Mutating an antibody against a bacterial OmpA family protein

The surface this antibody Fv covers on its target, a bacterial OmpA family protein, consists of one face of a helix, a neighbouring strand and the loop that follows it. All structures and changes in binding here are computational predictions, unconfirmed by measurement.

Target sequence: MTVNGYSDNGGGEGINFPLSVQRATTVADFLAAQGVARDHITARGYGSANPIASNDTPEGRAKNRRVEIVVS

Starting antibody: VH: DVQLQESGPSLVKPSQTLSLTCSVTGDSVTSGYWSWIRKFPGNRLEYMGFVPHAGNPNYNPSLKSRISITRDTSKNQYYLDLNSVTTEDTATYYCANYNENYWGQGTLVTVSA VL: DIVLTQSPATLSVTPGNSVSLSCRASQSVKDFLHWYQQKSHESPRLLIKYASKLASGIPSRFSGSGSGTDFTLSINSVETEDFGMYFCQQFFSDNYTFGGGTKLEIK

Numbering is sequential along each chain. Antibody residues are marked heavy or light, and unmarked residues are the target's. Each mutant is made from, and compared with, the baseline, meaning the best design so far.

Q: Do heavy p.Asp27Ile, heavy p.Asn58Thr and light p.Ser93Asn improve complementarity with the target?

A: No, predicted binding worsens. Heavy Asp27 in CDR-H1 forms a salt bridge with Arg44, which isoleucine cannot, while the other two positions only graze the helix. The lost charge is a plausible cause, but the mutant has no reliable pose.

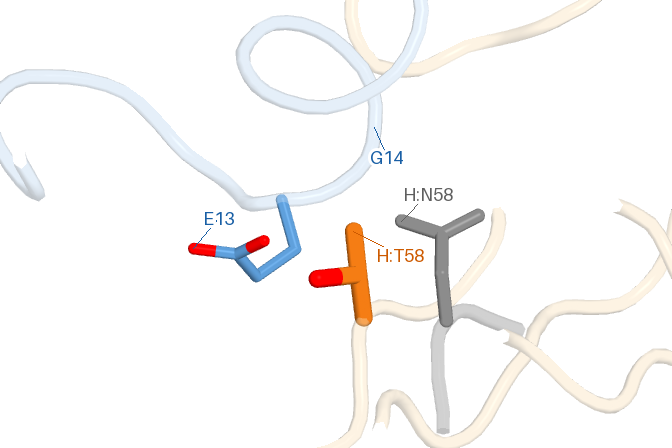
Heavy p.Asn58Thr near Glu13 and Gly14, with the old side chain gray, the new one orange and target residues blue. Here and below, any dashes link polar atoms that lie close in one sampled model; the text follows the consensus of the predictions, so the two can differ.

Q: Would swapping the baseline for light p.Asp31Gly, p.Asp94Gly and p.Tyr96Ser improve our binder?

A: No, a predicted setback. Light Asp31 hydrogen-bonds to Gln22, while light Asp94 and Tyr96 in CDR-L3 both bond to the Gly14 backbone. Such small replacements probably cannot reach these partners, though their placement is uncertain.

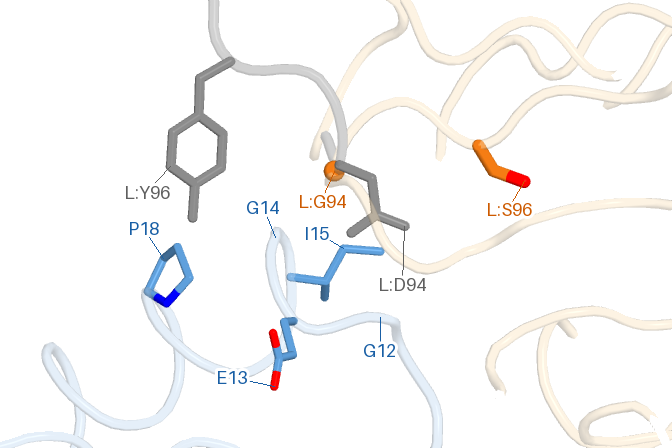
Light p.Asp94Gly and p.Tyr96Ser beside Gly14, Ile15 and Pro18.

Q: Hypothetically, would heavy p.Asn99Leu make binding worse or better?

A: Neither, by prediction. Heavy Asn99 in CDR-H3 only brushes Val21 and the strand, so there may be little to lose. Where the leucine sits is unresolved.

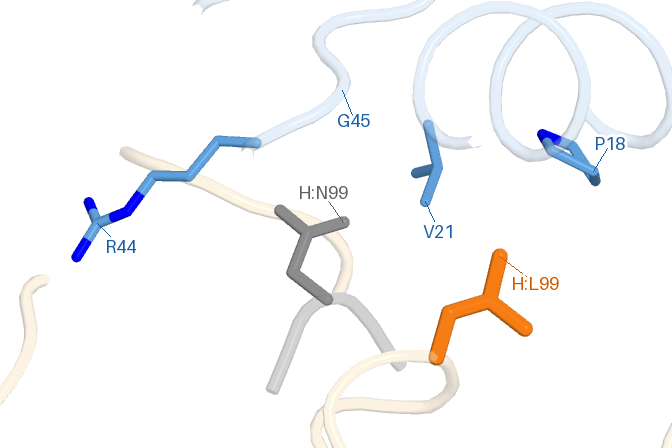
Heavy p.Asn99Leu laid onto the baseline pose near Val21, Arg44 and Gly45.

Q: Might heavy p.Phe50Tyr with light p.Asp31Asn and p.Asp94Gly make a weaker binder?

A: Yes, weaker in the model. Heavy Phe50 in CDR-H2 lies against Glu13, Gly14 and Phe17, where an added hydroxyl might crowd, and glycine removes the light Asp94 side chain from Ile15. No dependable pose separates these explanations.

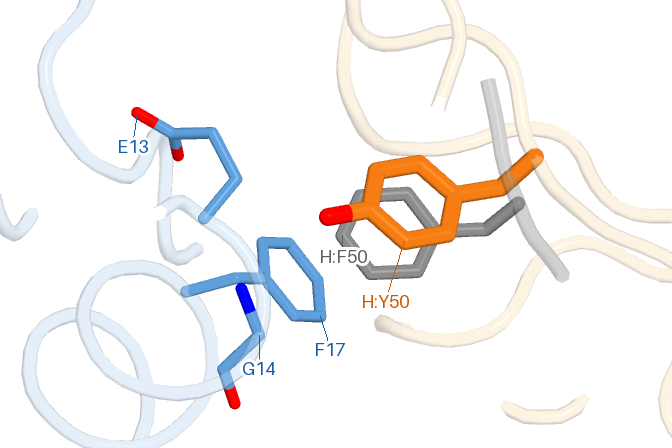
Heavy p.Phe50Tyr beside Glu13, Gly14 and Phe17.

Q: Up, down or flat: how does heavy p.Ser31Phe affect predicted binding?

A: Up, and this becomes the baseline. The CDR-H1 serine's hydrogen bond to Arg44 gives way to a ring packed against Tyr46. Heavy Tyr33 also gains packing on Tyr46 and hydrogen bonds to its backbone and to Glu13, while heavy Phe50 and Pro52 lose contact with Phe17. Covering the aromatic loop residue apparently outweighs those losses.

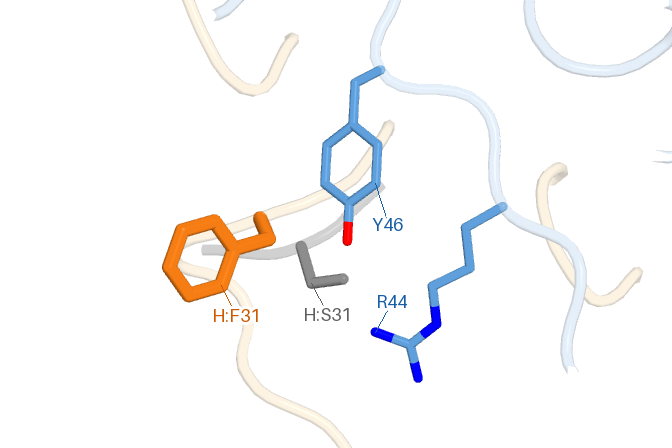
Heavy p.Ser31Phe with Arg44 and Tyr46.

Q: Is heavy p.Phe31Glu predicted to be affinity-enhancing, affinity-reducing or neutral?

A: Affinity-reducing. Glutamate might seem to suit nearby Arg44, but it gives up the ring against Tyr46 and yields no trustworthy pose. Like serine, it suggests this spot prefers a large nonpolar group to a polar one.

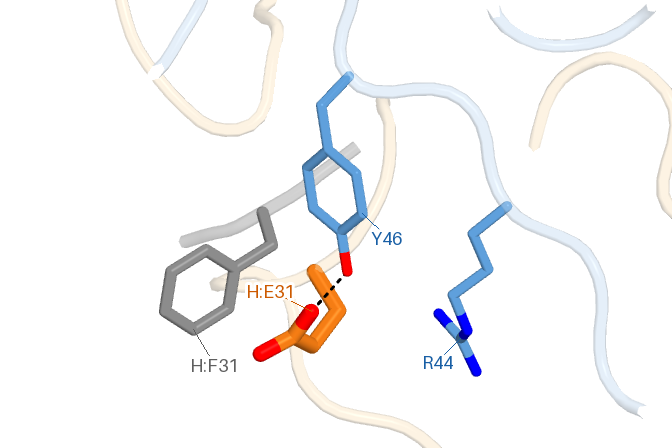
Heavy p.Phe31Glu with Arg44 and Tyr46.

Q: Does heavy p.Phe50Leu improve the fit at the interface?

A: No, predicted binding worsens sharply. The phenylalanine rests on Glu13 and Gly14. Glycine leaves the helix backbone exposed, and a flat ring probably covers it better than branched leucine, although the mutant cannot be placed with confidence.

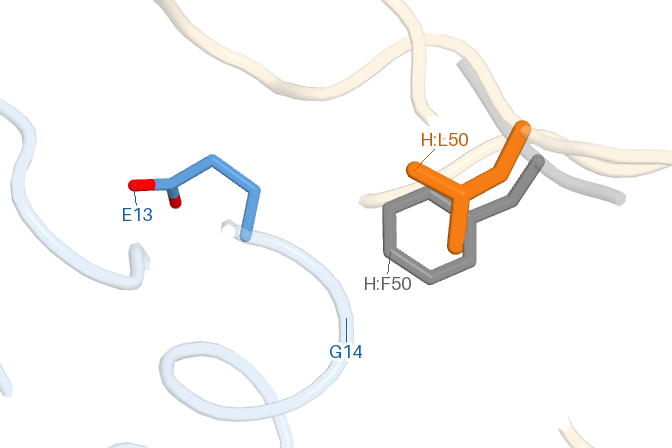
Heavy p.Phe50Leu beside Glu13 and Gly14.

Q: Would trading the baseline for light p.Tyr50His, p.Asp94Tyr and p.Tyr96Ile be an improvement?

A: No, a large predicted setback. Light Tyr50 in CDR-L2 hydrogen-bonds to the Pro18 backbone and packs against Val21 and Gln22, and the other two bond to the Gly14 backbone. Backbone bonds demand precise reach, which the replacements may lack; no clear pose emerges.

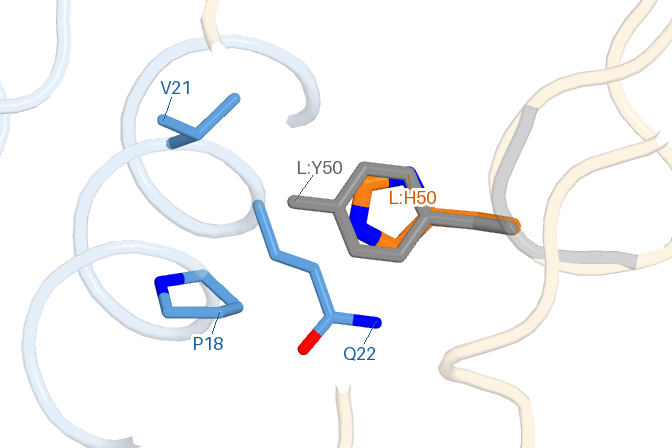
Light p.Tyr50His laid onto the baseline pose near Pro18, Val21 and Gln22.

Q: Would heavy p.His53Pro with light p.Phe91Thr and p.Phe92Tyr make binding worse or better?

A: Much better, as predicted, and all three are carried forward. Heavy Pro53 only skims Tyr46 and Ala49, whereas histidine packs on Ala49. Light Thr91 keeps the contact with Pro18, and light Tyr92 still just grazes Ile15. Light Phe32 gains packing on Pro18, and light Asp94 on Gly14. The loops may settle closer to the helix, but these modest shifts hardly explain so large a gain.

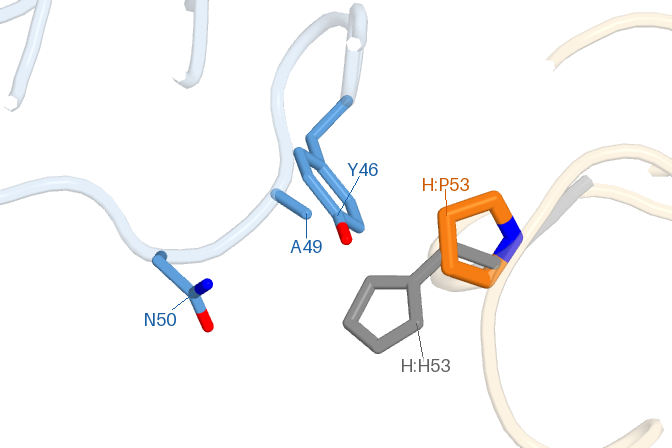
Heavy p.His53Pro near Tyr46, Ala49 and Asn50.

Q: Could you tell me whether heavy p.Tyr98Ile and light p.Ser93Ile weaken the binder?

A: Yes, it is predicted to be far weaker. Heavy Ile98 still meets Phe17, but without an aromatic ring, and light Ile93 loses serine's faint contact with Gly14 and Ile15. Heavy Asn58, light Phe32 and light Asp94 lose packing on Gly14, Leu19 and Ile15 respectively, suggesting a looser hold on the helix.

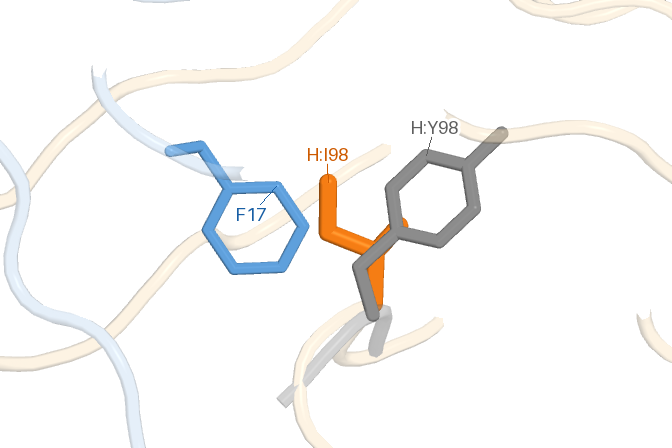
Heavy p.Tyr98Ile against Phe17.

Q: Up, down or flat for heavy p.Asn99Glu with light p.Asp31Asn and p.Tyr92Gly?

A: Far down, in the prediction. Heavy Glu99 keeps contact with Phe17 but loses asparagine's packing on Arg44 and bond to the Gly45 backbone. Light Asn31 still bonds to Gln22, and light Gly92 still skims Ile15. A charge beside Phe17 or a floppier CDR-L3 could be responsible.

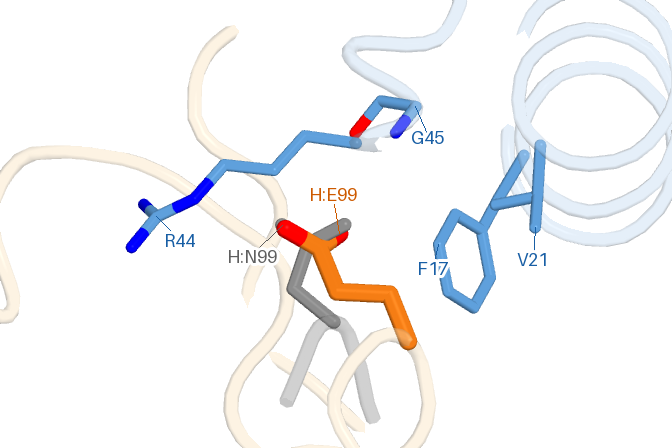
Heavy p.Asn99Glu among Phe17, Val21, Arg44 and Gly45.

Q: How would you classify the predicted effect of heavy p.Ala54Pro on affinity?

A: Neutral, so the baseline stays. Proline keeps this CDR-H2 position against Ala49 and adds contact with Glu13, evidently to little benefit.

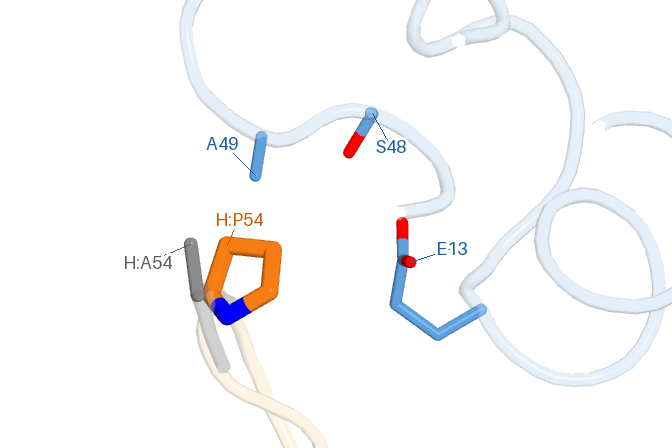
Heavy p.Ala54Pro near Glu13, Ser48 and Ala49.

Q: Do light p.Phe32Tyr, p.Tyr92Glu and p.Asp94Gly improve complementarity?

A: No, modelled binding is far worse, with no settled pose. Light Phe32 in CDR-L1 packs on Pro18, Leu19 and Gln22, while the other two border Ile15. Adding polar groups and removing a packing side chain probably suits this largely nonpolar patch poorly.

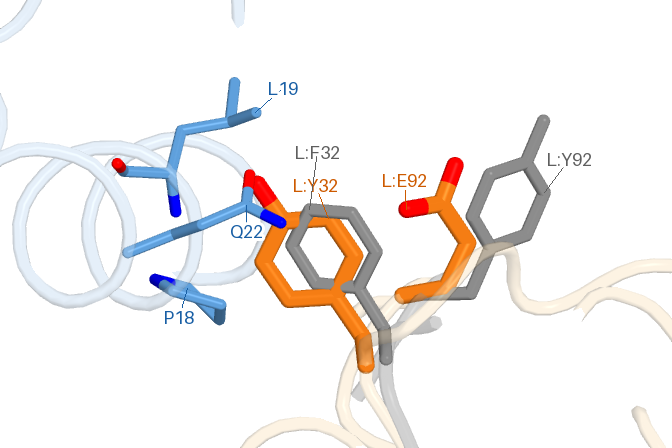
Light p.Phe32Tyr and p.Tyr92Glu laid onto the baseline pose near Pro18, Leu19 and Gln22.

Q: Would switching to heavy p.Phe50Tyr with light p.Tyr96Phe improve on the baseline?

A: No, a large predicted setback. Both rings pack on Gly14. One gains a hydroxyl that may not fit, and the other loses the hydroxyl that can bond to the Gly14 backbone. With the pose uncertain, either could matter.

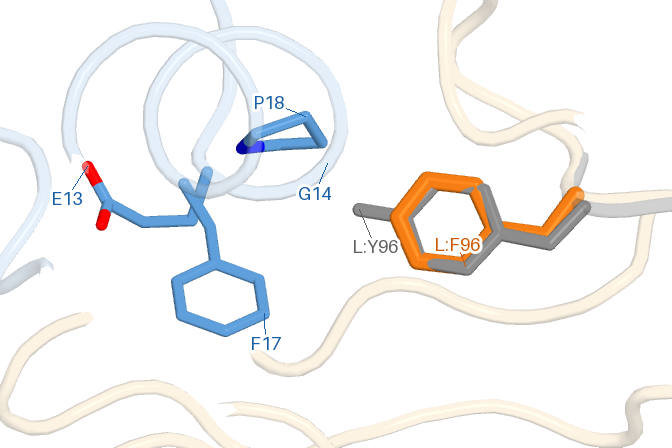
Light p.Tyr96Phe laid onto the baseline pose near Glu13, Gly14, Phe17 and Pro18.

Q: Hypothetically, would heavy p.Tyr98Phe and p.Asn99Leu make binding worse or better?

A: Better, by prediction, and both join the baseline. Heavy Phe98 stays on Phe17, while heavy Leu99 trades the Arg44 and Gly45 contacts for Val21 and also keeps Phe17. Heavy Asp27 regains its salt bridge to Arg44, heavy Pro53 packs on Ala49, and light Lys49 bonds to Thr25. A nonpolar CDR-H3 seems to suit this patch, but leucine alone was neutral on the starting design, so neither mutation can take sole credit.

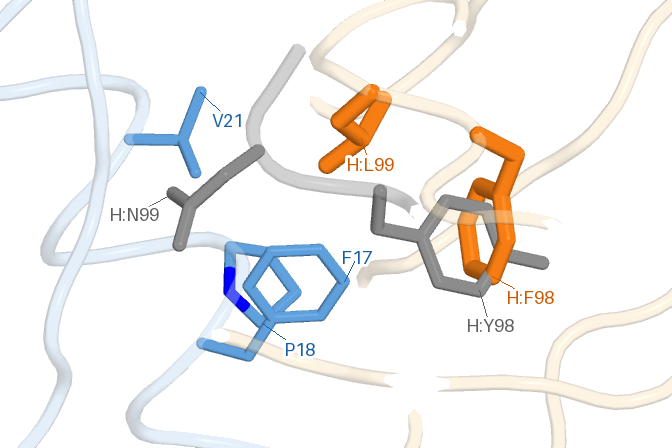
Heavy p.Tyr98Phe and p.Asn99Leu near Phe17, Pro18 and Val21, with the old binder laid onto the new pose.

Q: I wonder, do heavy p.Ala54Asn, heavy p.Asn101Gly and light p.Asn95Gly give a weaker binder?

A: Yes, weaker as computed. Heavy Asn54 leaves Ala49 and only brushes Glu13 and Ser48. Neither glycine position contacts the target steadily, before or after, yet heavy Asn58 slips off Gly14 and light Asp94 off Gly14 and Ile15, perhaps because the loops loosen.

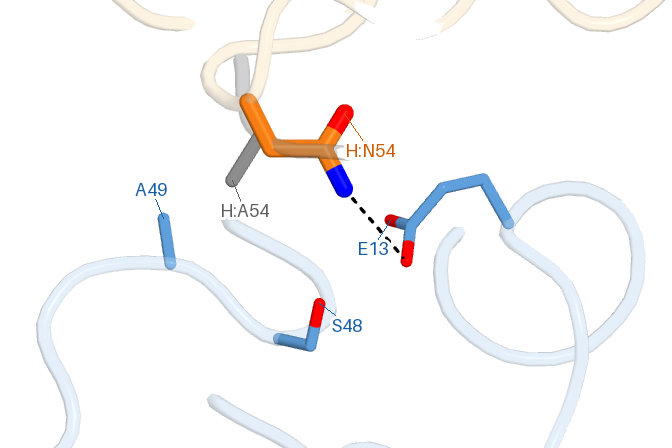
Heavy p.Ala54Asn near Glu13, Ser48 and Ala49.

Q: Does light p.Ala55His move predicted binding up, down or leave it flat?

A: Flat, and it is not kept. Neither side chain at this CDR-L2 position holds a contact with the target. Light Lys49 loses its bond to Thr25, seemingly at little cost.

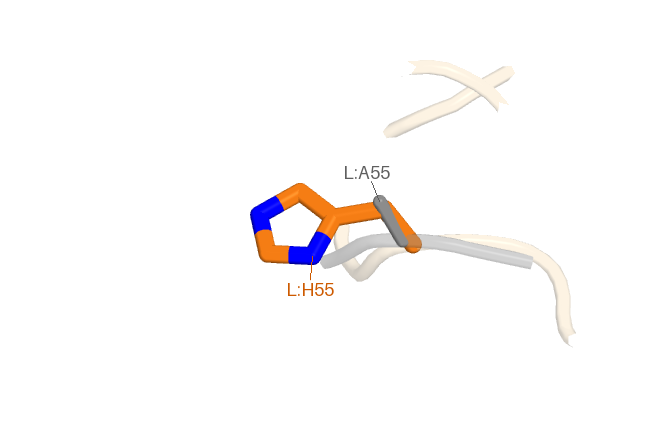
Light p.Ala55His, with no target residue close enough to draw.

Q: Is heavy p.Phe50Tyr with light p.Phe32Leu and p.Tyr96Asn affinity-enhancing, affinity-reducing or neutral?

A: Strongly affinity-reducing, the model predicts. These three rings together cover the helix from Glu13 to Gln22. Removing two and enlarging the other likely spoils that fit, though no firm pose shows how.

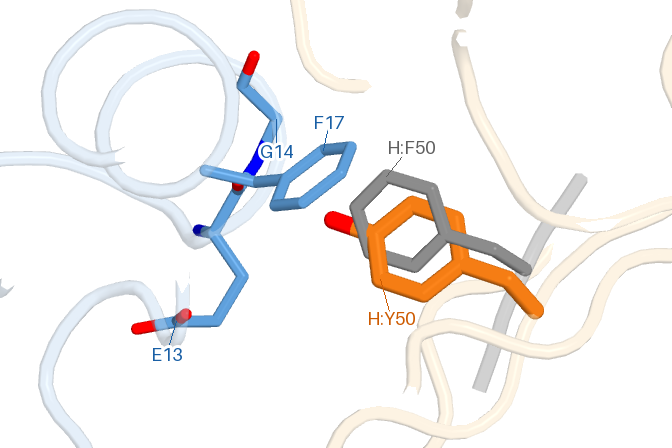
Heavy p.Phe50Tyr beside Glu13, Gly14 and Phe17.

The best design carries heavy p.Ser31Phe, p.His53Pro, p.Tyr98Phe and p.Asn99Leu with light p.Phe91Thr and p.Phe92Tyr. It is predicted to bind far better than the start, with a confidently modelled interface.

Final antibody: VH: DVQLQESGPSLVKPSQTLSLTCSVTGDSVTFGYWSWIRKFPGNRLEYMGFVPPAGNPNYNPSLKSRISITRDTSKNQYYLDLNSVTTEDTATYYCANFLENYWGQGTLVTVSA VL: DIVLTQSPATLSVTPGNSVSLSCRASQSVKDFLHWYQQKSHESPRLLIKYASKLASGIPSRFSGSGSGTDFTLSINSVETEDFGMYFCQQTYSDNYTFGGGTKLEIK

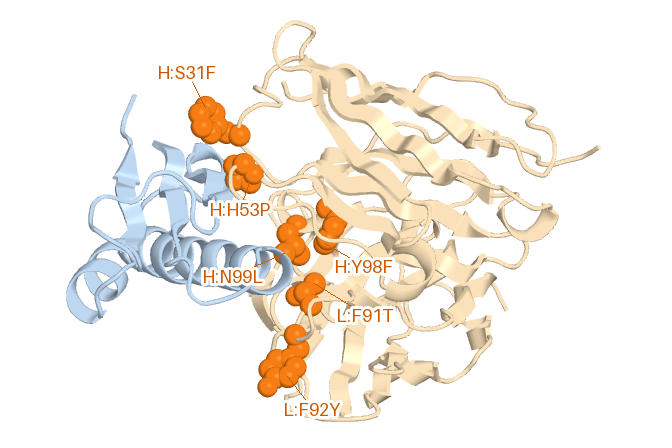
The final complex, with the target pale blue, the binder pale orange and side chains that differ from the start as orange spheres.

The predictions favor a nonpolar, largely aromatic cover for this target: heavy Phe31 and Tyr33 on Tyr46, heavy Phe50 over Gly14, heavy Phe98 and Leu99 around Phe17, and light Phe32 on Pro18 and Leu19. They also favor light Tyr50 and Tyr96 bonding to the helix backbone, and light Asp94 against Ile15. Charged partners complete the interface, with heavy Asp27 and Glu100 at Arg44, light Asp31 at Gln22 and light Lys53 at Asp29.

The clearest things to avoid are glutamate at heavy 31 and leucine at heavy 50. Tyrosine at heavy 50, glycines in CDR-L3 and replacements for light Tyr96 also fare poorly in every prediction, though always alongside other mutations.